# Nanobody variants against an ACB domain-containing protein

Target, an ACB domain-containing protein: MSDLKKQFEKAAKDIMSLADRPDNDTMLRLYGLYKQGSEGDVKGPKPGFFDFVGTAKYEAWEKMAGTDSEQAMKKYVDLVKKLVG

Starting nanobody, numbered sequentially along the chain: QVQLQESGGGLVQPGGSLRLSCAASGFPIFYDAMSWVRQAPEKGLEWVSTISEDGSRTYYKDSVKGRFTVSRDNAKNTLYLQMNSLKPEDAAQYYCARVKPSRDLYSVDGLDLRGQGTQVTVSS

Backbone model:
Amino acid sequence: MSDLKKQFEKAAKDIMSLADRPDNDTMLRLYGLYKQGSEGDVKGPKPGFFDFVGTAKYEAWEKMAGTDSEQAMKKYVDLVKKLVG
Amino acid sequence: QVQLQESGGGLVQPGGSLRLSCAASGFPIFYDAMSWVRQAPEKGLEWVSTISEDGSRTYYKDSVKGRFTVSRDNAKNTLYLQMNSLKPEDAAQYYCARVKPSRDLYSVDGLDLRGQGTQVTVSS
């Protein structure tokens, strides 16, 4: 397991220990970076017209399309570190 | 490596209580709405409950509302279902699932089922 992958997995655990949940924009950025880093470009059908939360999550991941997975992992790790302190 | 491990099922008498747990590994549940579904013998999957990503909104099938409480502990990466006032019709194999971003919160469609489930049996 690469050092970056280890840092990425650690960041995914560390974020769960935050006392206060980040705001919605930050949560969507975290989500998009996590999905791009772990699964690559967005997959599956876009959510239905009335599913606003699902659409926001899909679009946050979709915005990362084309980003190299390691770059997404690095950005995720950096964002989590900033939030966790 | 993405796994969901359900536990806490068993045999109870009508009116009894059980608490189910769903331990996730290989991914943080932090980003996902999570659901409980169940399957009785010779029946399809039936949606039971959903909890939002931050736990602020909970949803229940009408027949369990007031008796079941879904909760989550994101720090432990674990989902729970407290089942009170159990009835024979609640007997089933119970599964947890994460809700896919593109699917309804109130149905079995769009659920990512990964666990083996845990059996709940209600008998006098």
């Amino acid at each position: 397991m690469s050092d970056l992958k280890k840092q990425f997995e650690k960041a995914a655990k560390d974020i769960m220990s935050l006392a206060d949940r980040p705001d919605n924009d930050t949560m969507l950025r975290l989500y998009g970076l996590y999905k791009q880093g772990s699964e690559g470009d967005v997959k599956g059908p876009k959510p239905g017209f009335f599913d606003f939360v699902g659409t926001a999550k899909y679009e946050a991941w979709e915005k990362m399309a084309g980003t190299d997975s390691e770059q997404a992992m690095k950005k995720y790790v950096d964002l989590v570190k900033k939030l966790v302190g | 490596q993405v796994q969901l491990q359900e536990s806490g099922g068993g045999l109870v008498q009508p009116g009894g209580s059980l608490r189910l747990s769903c331990a996730a590994s290989g991914f943080p549940i932090f980003y996902d709405a999570m659901s409980w579904v169940r399957q009785a013998p010779e029946k399809g999957l039936e949606w039971v409950s959903t909890i939002s990503e931050d736990g602020s909104r909970t949803y229940y099938k009408d027949s369990v509302k007031g008796r079941f409480t879904v909760s989550r502990d994101n720090a432990k990466n674990t989902l729970y279902l407290q089942m009170n006032s159990l009835k024979p019709e609640d007997a089933a194999q119970y599964y947890c699932a994460r809700v896919k971003p593109s699917r309804d919160l109130y149905s079995v469609d769009g659920l990512d089922l990964r666990g083996q489930g845990t059996q709940v049996t209600v008998s006098s």

All structures and binding outcomes here come from computing and scoring models of the complex, not from measurement.

Design 1. P28V and R57S together are predicted to improve binding greatly over the starting nanobody. In CDR1, P28 lies against target M16 and Y34; valine keeps both, adds target A12 and forms a backbone hydrogen bond to Y34. In CDR2, R57 only grazes target V53, and serine has no lasting contact. Elsewhere, binder R98 gains a salt bridge to target E39 and binder P101 meets target W61, although binder D54 leaves target R21 and binder R103 nears the like-charged target K57. Neither change can be credited alone, and both are carried forward.

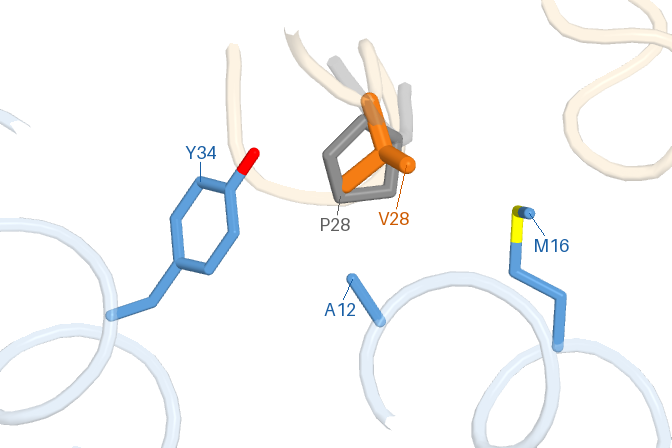
P28V beside target A12, M16 and Y34, with the old side chain gray, the new one orange and target residues blue. Only one of the repeated predictions is pictured each time, with dashes for its possible hydrogen bonds; some don't hold up in repeat predictions, and the text doesn't count them.

Design 2. With Y31H in CDR1, predicted binding is weaker than for design 1. The binder's tyrosine sits among target L30, Y31, Y34 and Y76, hydrogen bonding to Y76 and, through the backbone, to target K57. Histidine preserves both bonds but no longer packs against Y76, which suggests that the smaller, more polar ring fills this aromatic pocket less well. Tyrosine stays.

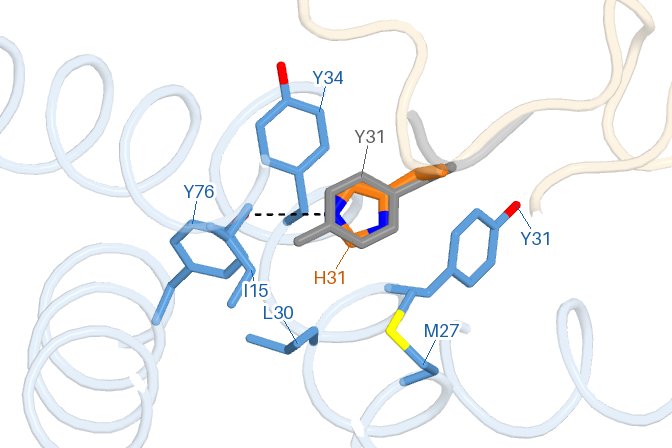
Y31H among target L30, Y31, Y34 and Y76.

Design 3. F30I is superior to design 1 by the score. This CDR1 phenylalanine spans target I15, M16 and M27, whereas isoleucine touches only M27, and binder R103 also loses contact with target G54. A compact aliphatic side chain may be easier to seat here, but the contacts themselves do not explain the gain. This becomes the best design so far.

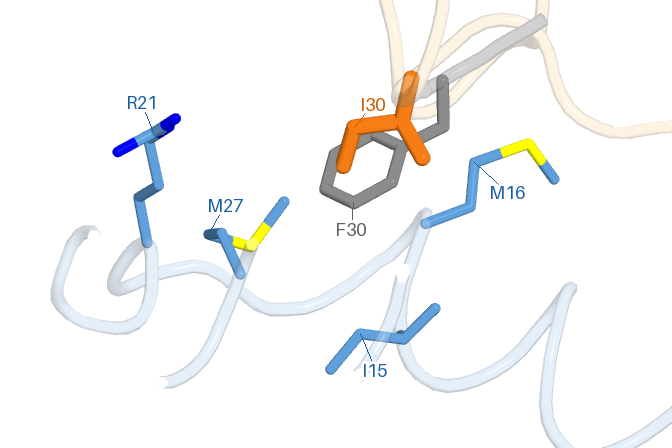
F30I with target I15, M16, R21 and M27.

Design 4. A33S has a large negative predicted effect relative to design 3. The CDR1 alanine only brushes target K57, and with serine the nanobody cannot be placed reliably on the target. So slight a contact explains little, though the added hydroxyl might disturb the loop's own packing. The change is dropped.

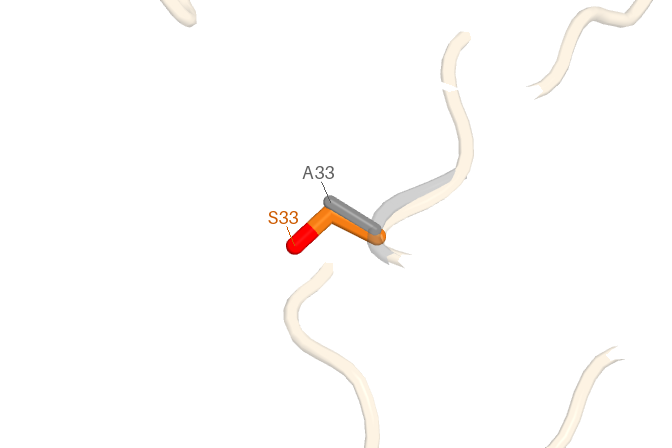
A33S, with no target residue near enough to be drawn.

Design 5. V28W is predicted to impair binding severely. Valine fits against target A12, M16 and Y34, while the tryptophan variant yields no dependable model of the complex. The indole is plausibly too bulky for this spot on the target's helices, and design 3 stands.

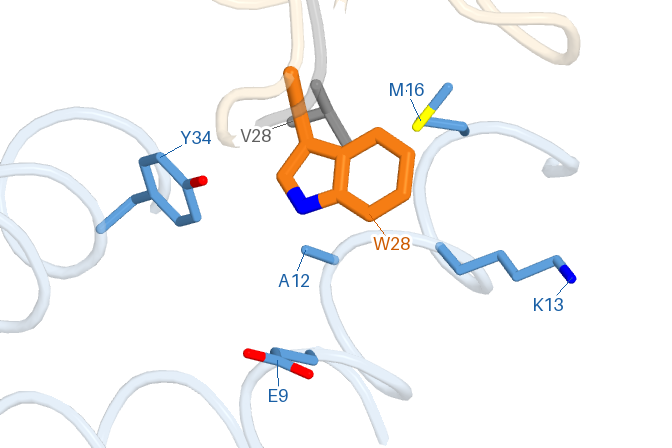
V28W near target A12, K13, M16 and Y34.

Design 6. Predicted binding is much reduced by V28T with R103A, and neither is kept. Threonine brings a hydroxyl to valine's largely nonpolar site. In CDR3, alanine removes an arginine that lies against target D51 and V53 and forms a salt bridge with D51. Either could be costly, but the variant's binding mode is uncertain and the two effects cannot be separated.

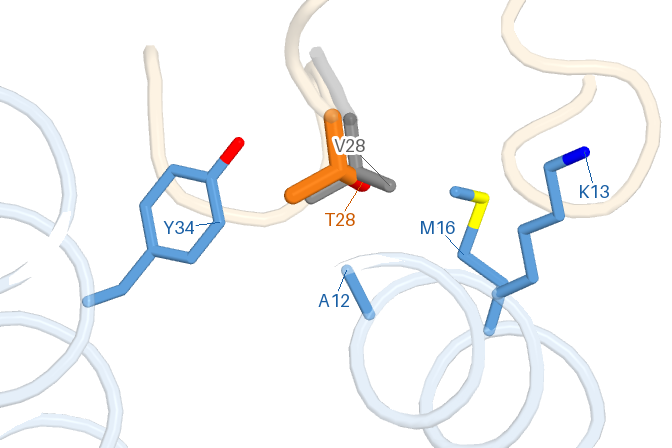
V28T near target A12, K13, M16 and Y34.

Design 7. S52T leaves predicted binding essentially unchanged. Neither serine nor threonine at this CDR2 position holds a contact with the target. Packing is lost between binder I30 and target M27, and between binder E53 and target K57, at no evident net cost. Design 3 remains the best design so far.

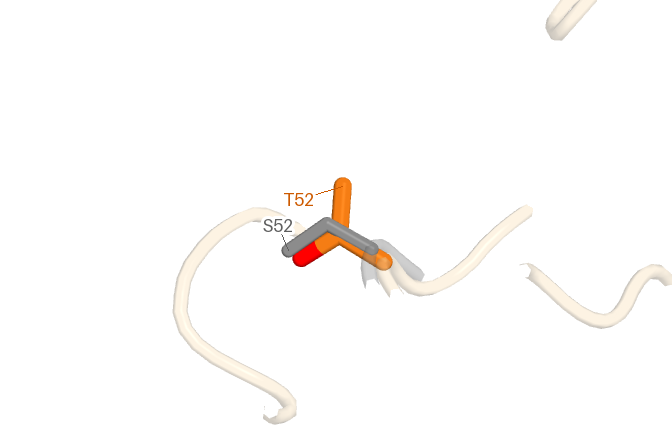
S52T, with no target residue within drawing range.

Design 8. The CDR1 pair I30L and D32L is far inferior to design 3 by the score. Beforehand, I30 rests on target M27 and D32 lightly touches target K57; afterward, no trustworthy arrangement emerges. Losing a negative charge near the lysine may matter, as may the different branching at position 30. Both changes are discarded.

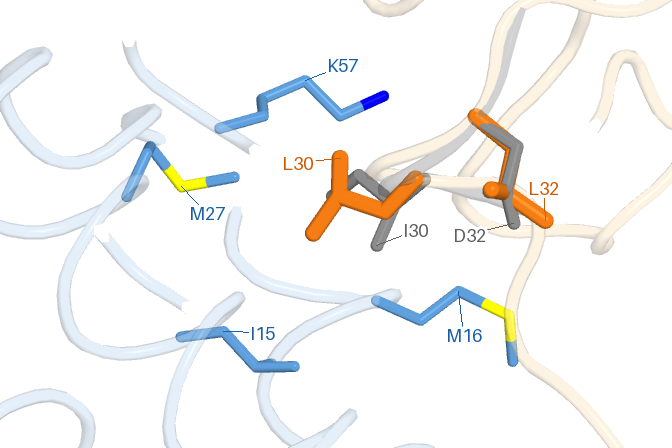
I30L and D32L laid onto the earlier design's pose, with target I15, M16, M27 and K57.

Design 9. Combining V28P with E53D makes predicted binding much weaker, so design 3 is retained. Proline lacks the amide hydrogen that valine may use in its backbone bond to target Y34. Aspartate shortens the CDR2 side chain that packs against target K57 and pairs with its charge. The modelled complex is too uncertain to show which matters.

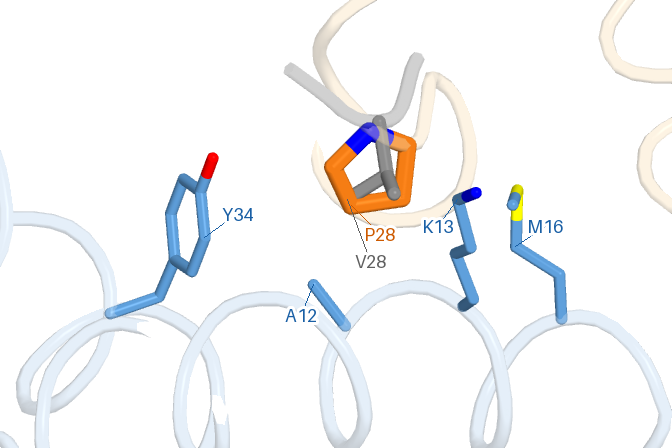
V28P with target A12, K13, M16 and Y34.

Design 10. The predicted effect of I30Y with S102M is strongly negative. Tyrosine reaches target I15 and M16 in addition to isoleucine's partner, M27. In CDR3, S102 touches only target P45, whereas methionine spreads over target G44, P45, P47 and Y58. Meanwhile, binder P101 trades target W61 for G54, and binder E53 and N77 lose their packing on target K57 and M16, respectively. The larger side chains may gain their contacts by displacing the rest of the interface. Neither is adopted.

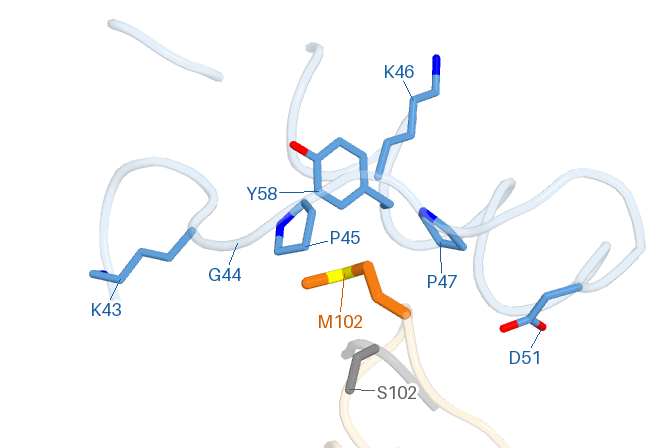
S102M beside target G44, P45, P47 and Y58.

Design 11. R103F sharply reduces predicted binding compared with design 3. Arginine contacts target D51 and V53, while the phenylalanine variant has no well-defined placement. A neutral ring cannot replace the salt bridge to D51, which appears to be worth more than any relief from repulsion by target K57. Arginine stays.

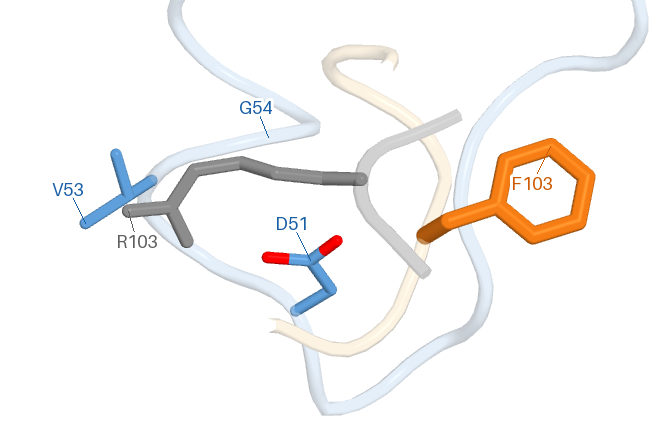
R103F with target D51, V53 and G54.

Design 12. R98Y and S102A, both in CDR3, are predicted to impair binding greatly and are set aside. In design 3, R98 only skims target E39 and S102 rests against target P45. The variant cannot be positioned with confidence, and these modest contacts do not account for so large a loss.

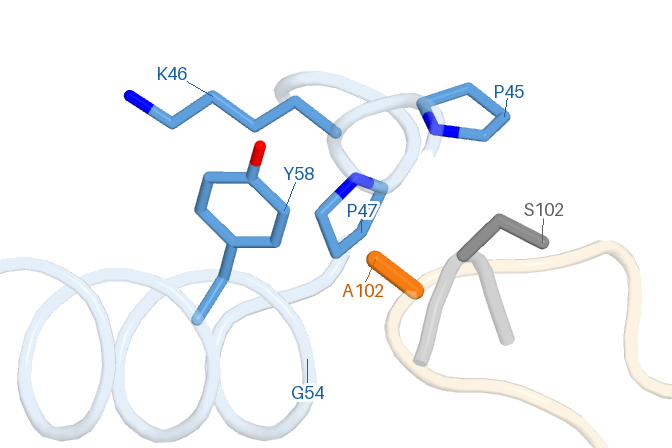
S102A laid onto the earlier design's pose, near target P45, K46, P47 and Y58.

Design 13. With A33I and E53Q, the nanobody is far inferior by the score, leaving design 3 in place. Both original residues touch target K57, A33 marginally and E53 through packing and a salt bridge. Glutamine gives up the charge and isoleucine may crowd CDR1, but without a reliable complex neither explanation can be checked.

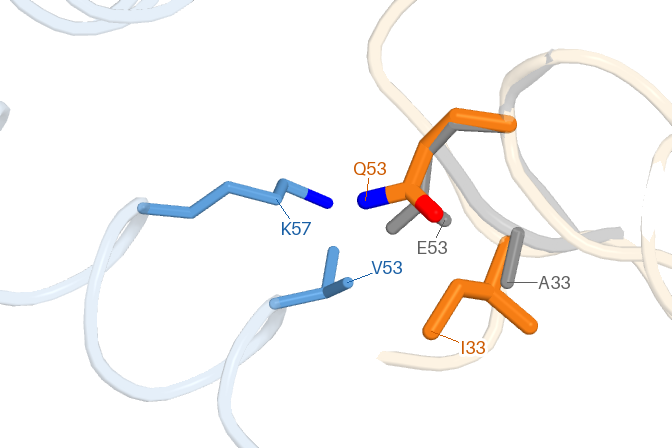
E53Q and A33I laid onto the earlier design's pose, with target V53 and K57.

Design 14. Predicted binding is far weaker with I30V and Y31W, and neither is carried forward. In design 3, binder Y31 is surrounded by target M27, L30, Y31, Y34 and Y76, and binder I30 shares M27. No convincing pose is found for the variant. Tryptophan may overfill the pocket and lacks tyrosine's hydroxyl, while valine may fall short of M27.

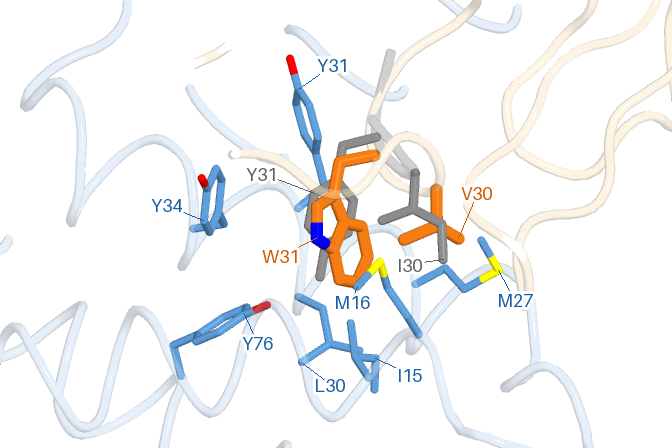
Y31W and I30V among target M27, L30, Y31, Y34 and Y76.

Design 15. V28M has a large negative predicted effect and is dropped. Methionine keeps target A12 and M16 and adds target K13, but loses both the packing and the backbone bond that valine makes with target Y34. Binder Y31 also parts from target M27, suggesting that the long side chain shifts CDR1 out of position.

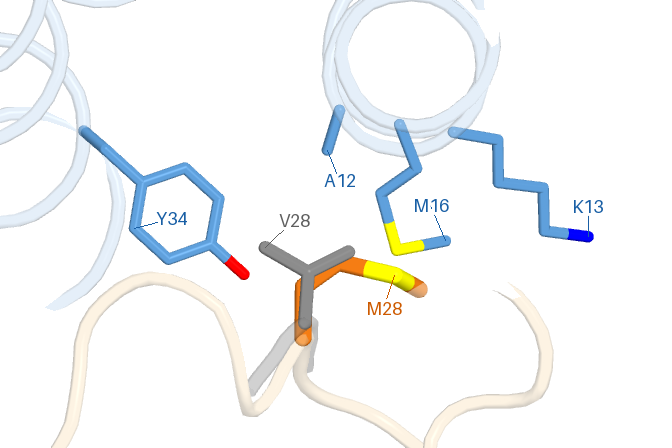
V28M beside target A12, K13, M16 and Y34.

Design 16. V28P with S52T is predicted to improve binding over design 3, and both are kept. Proline retains valine's packing on target A12, M16 and Y34 without the backbone hydrogen bond. Position 52 still has no lasting target contact and binder E53 loses its packing on target K57, so the contacts do not explain the gain. Since S52T alone is neutral, proline appears preferable to valine, at least alongside T52. This hints that E53D is the liability in design 9 and that R57S helps in design 1, though neither is tested alone.

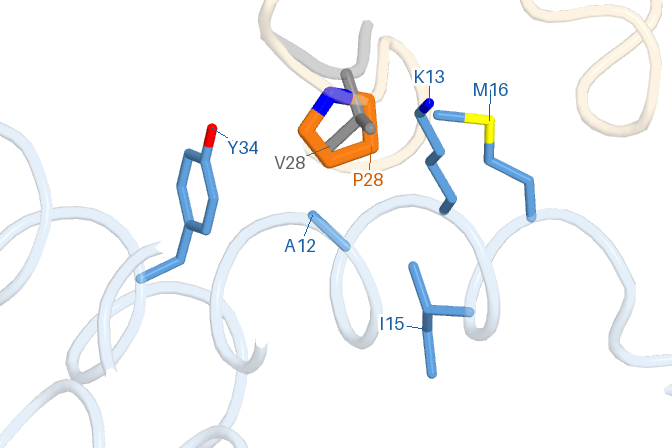
V28P with target A12, K13, I15, M16 and Y34.

Design 16 is the best overall. It differs from the start by F30I, S52T and R57S, and its confidently modelled complex is far superior by the score.

Final sequence: QVQLQESGGGLVQPGGSLRLSCAASGFPIIYDAMSWVRQAPEKGLEWVSTITEDGSSTYYKDSVKGRFTVSRDNAKNTLYLQMNSLKPEDAAQYYCARVKPSRDLYSVDGLDLRGQGTQVTVSS

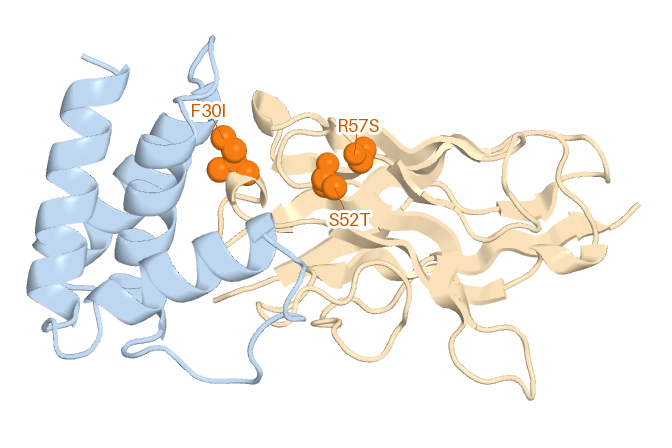
The final complex, with the target pale blue, the binder pale orange and side chains that differ from the start as orange spheres.

Against this target, the predictions favor a CDR1 that fits closely against the nonpolar surface of the helices. Binder position 31 prefers tyrosine to histidine in the pocket formed by target M27, L30, Y31, Y34 and Y76. Position 28 suits a compact nonpolar residue, proline or valine, against target A12, M16 and Y34, and position 30 does better with isoleucine than phenylalanine beside target M27. Around this core, the favored designs keep two salt bridges, binder E53 to target K57 and binder R103 to target D51, along with packing of binder P101 and S102 on target W61 and P45.

The predictions argue against long or bulky side chains at binder position 28, replacing the alanine at 33, and removing the charge at 103. Changes at 32, 53, 98 and 102 also call for caution, although each fares poorly only as part of a pair. Overall, fit and charge pairing appear to matter more than touching additional target residues.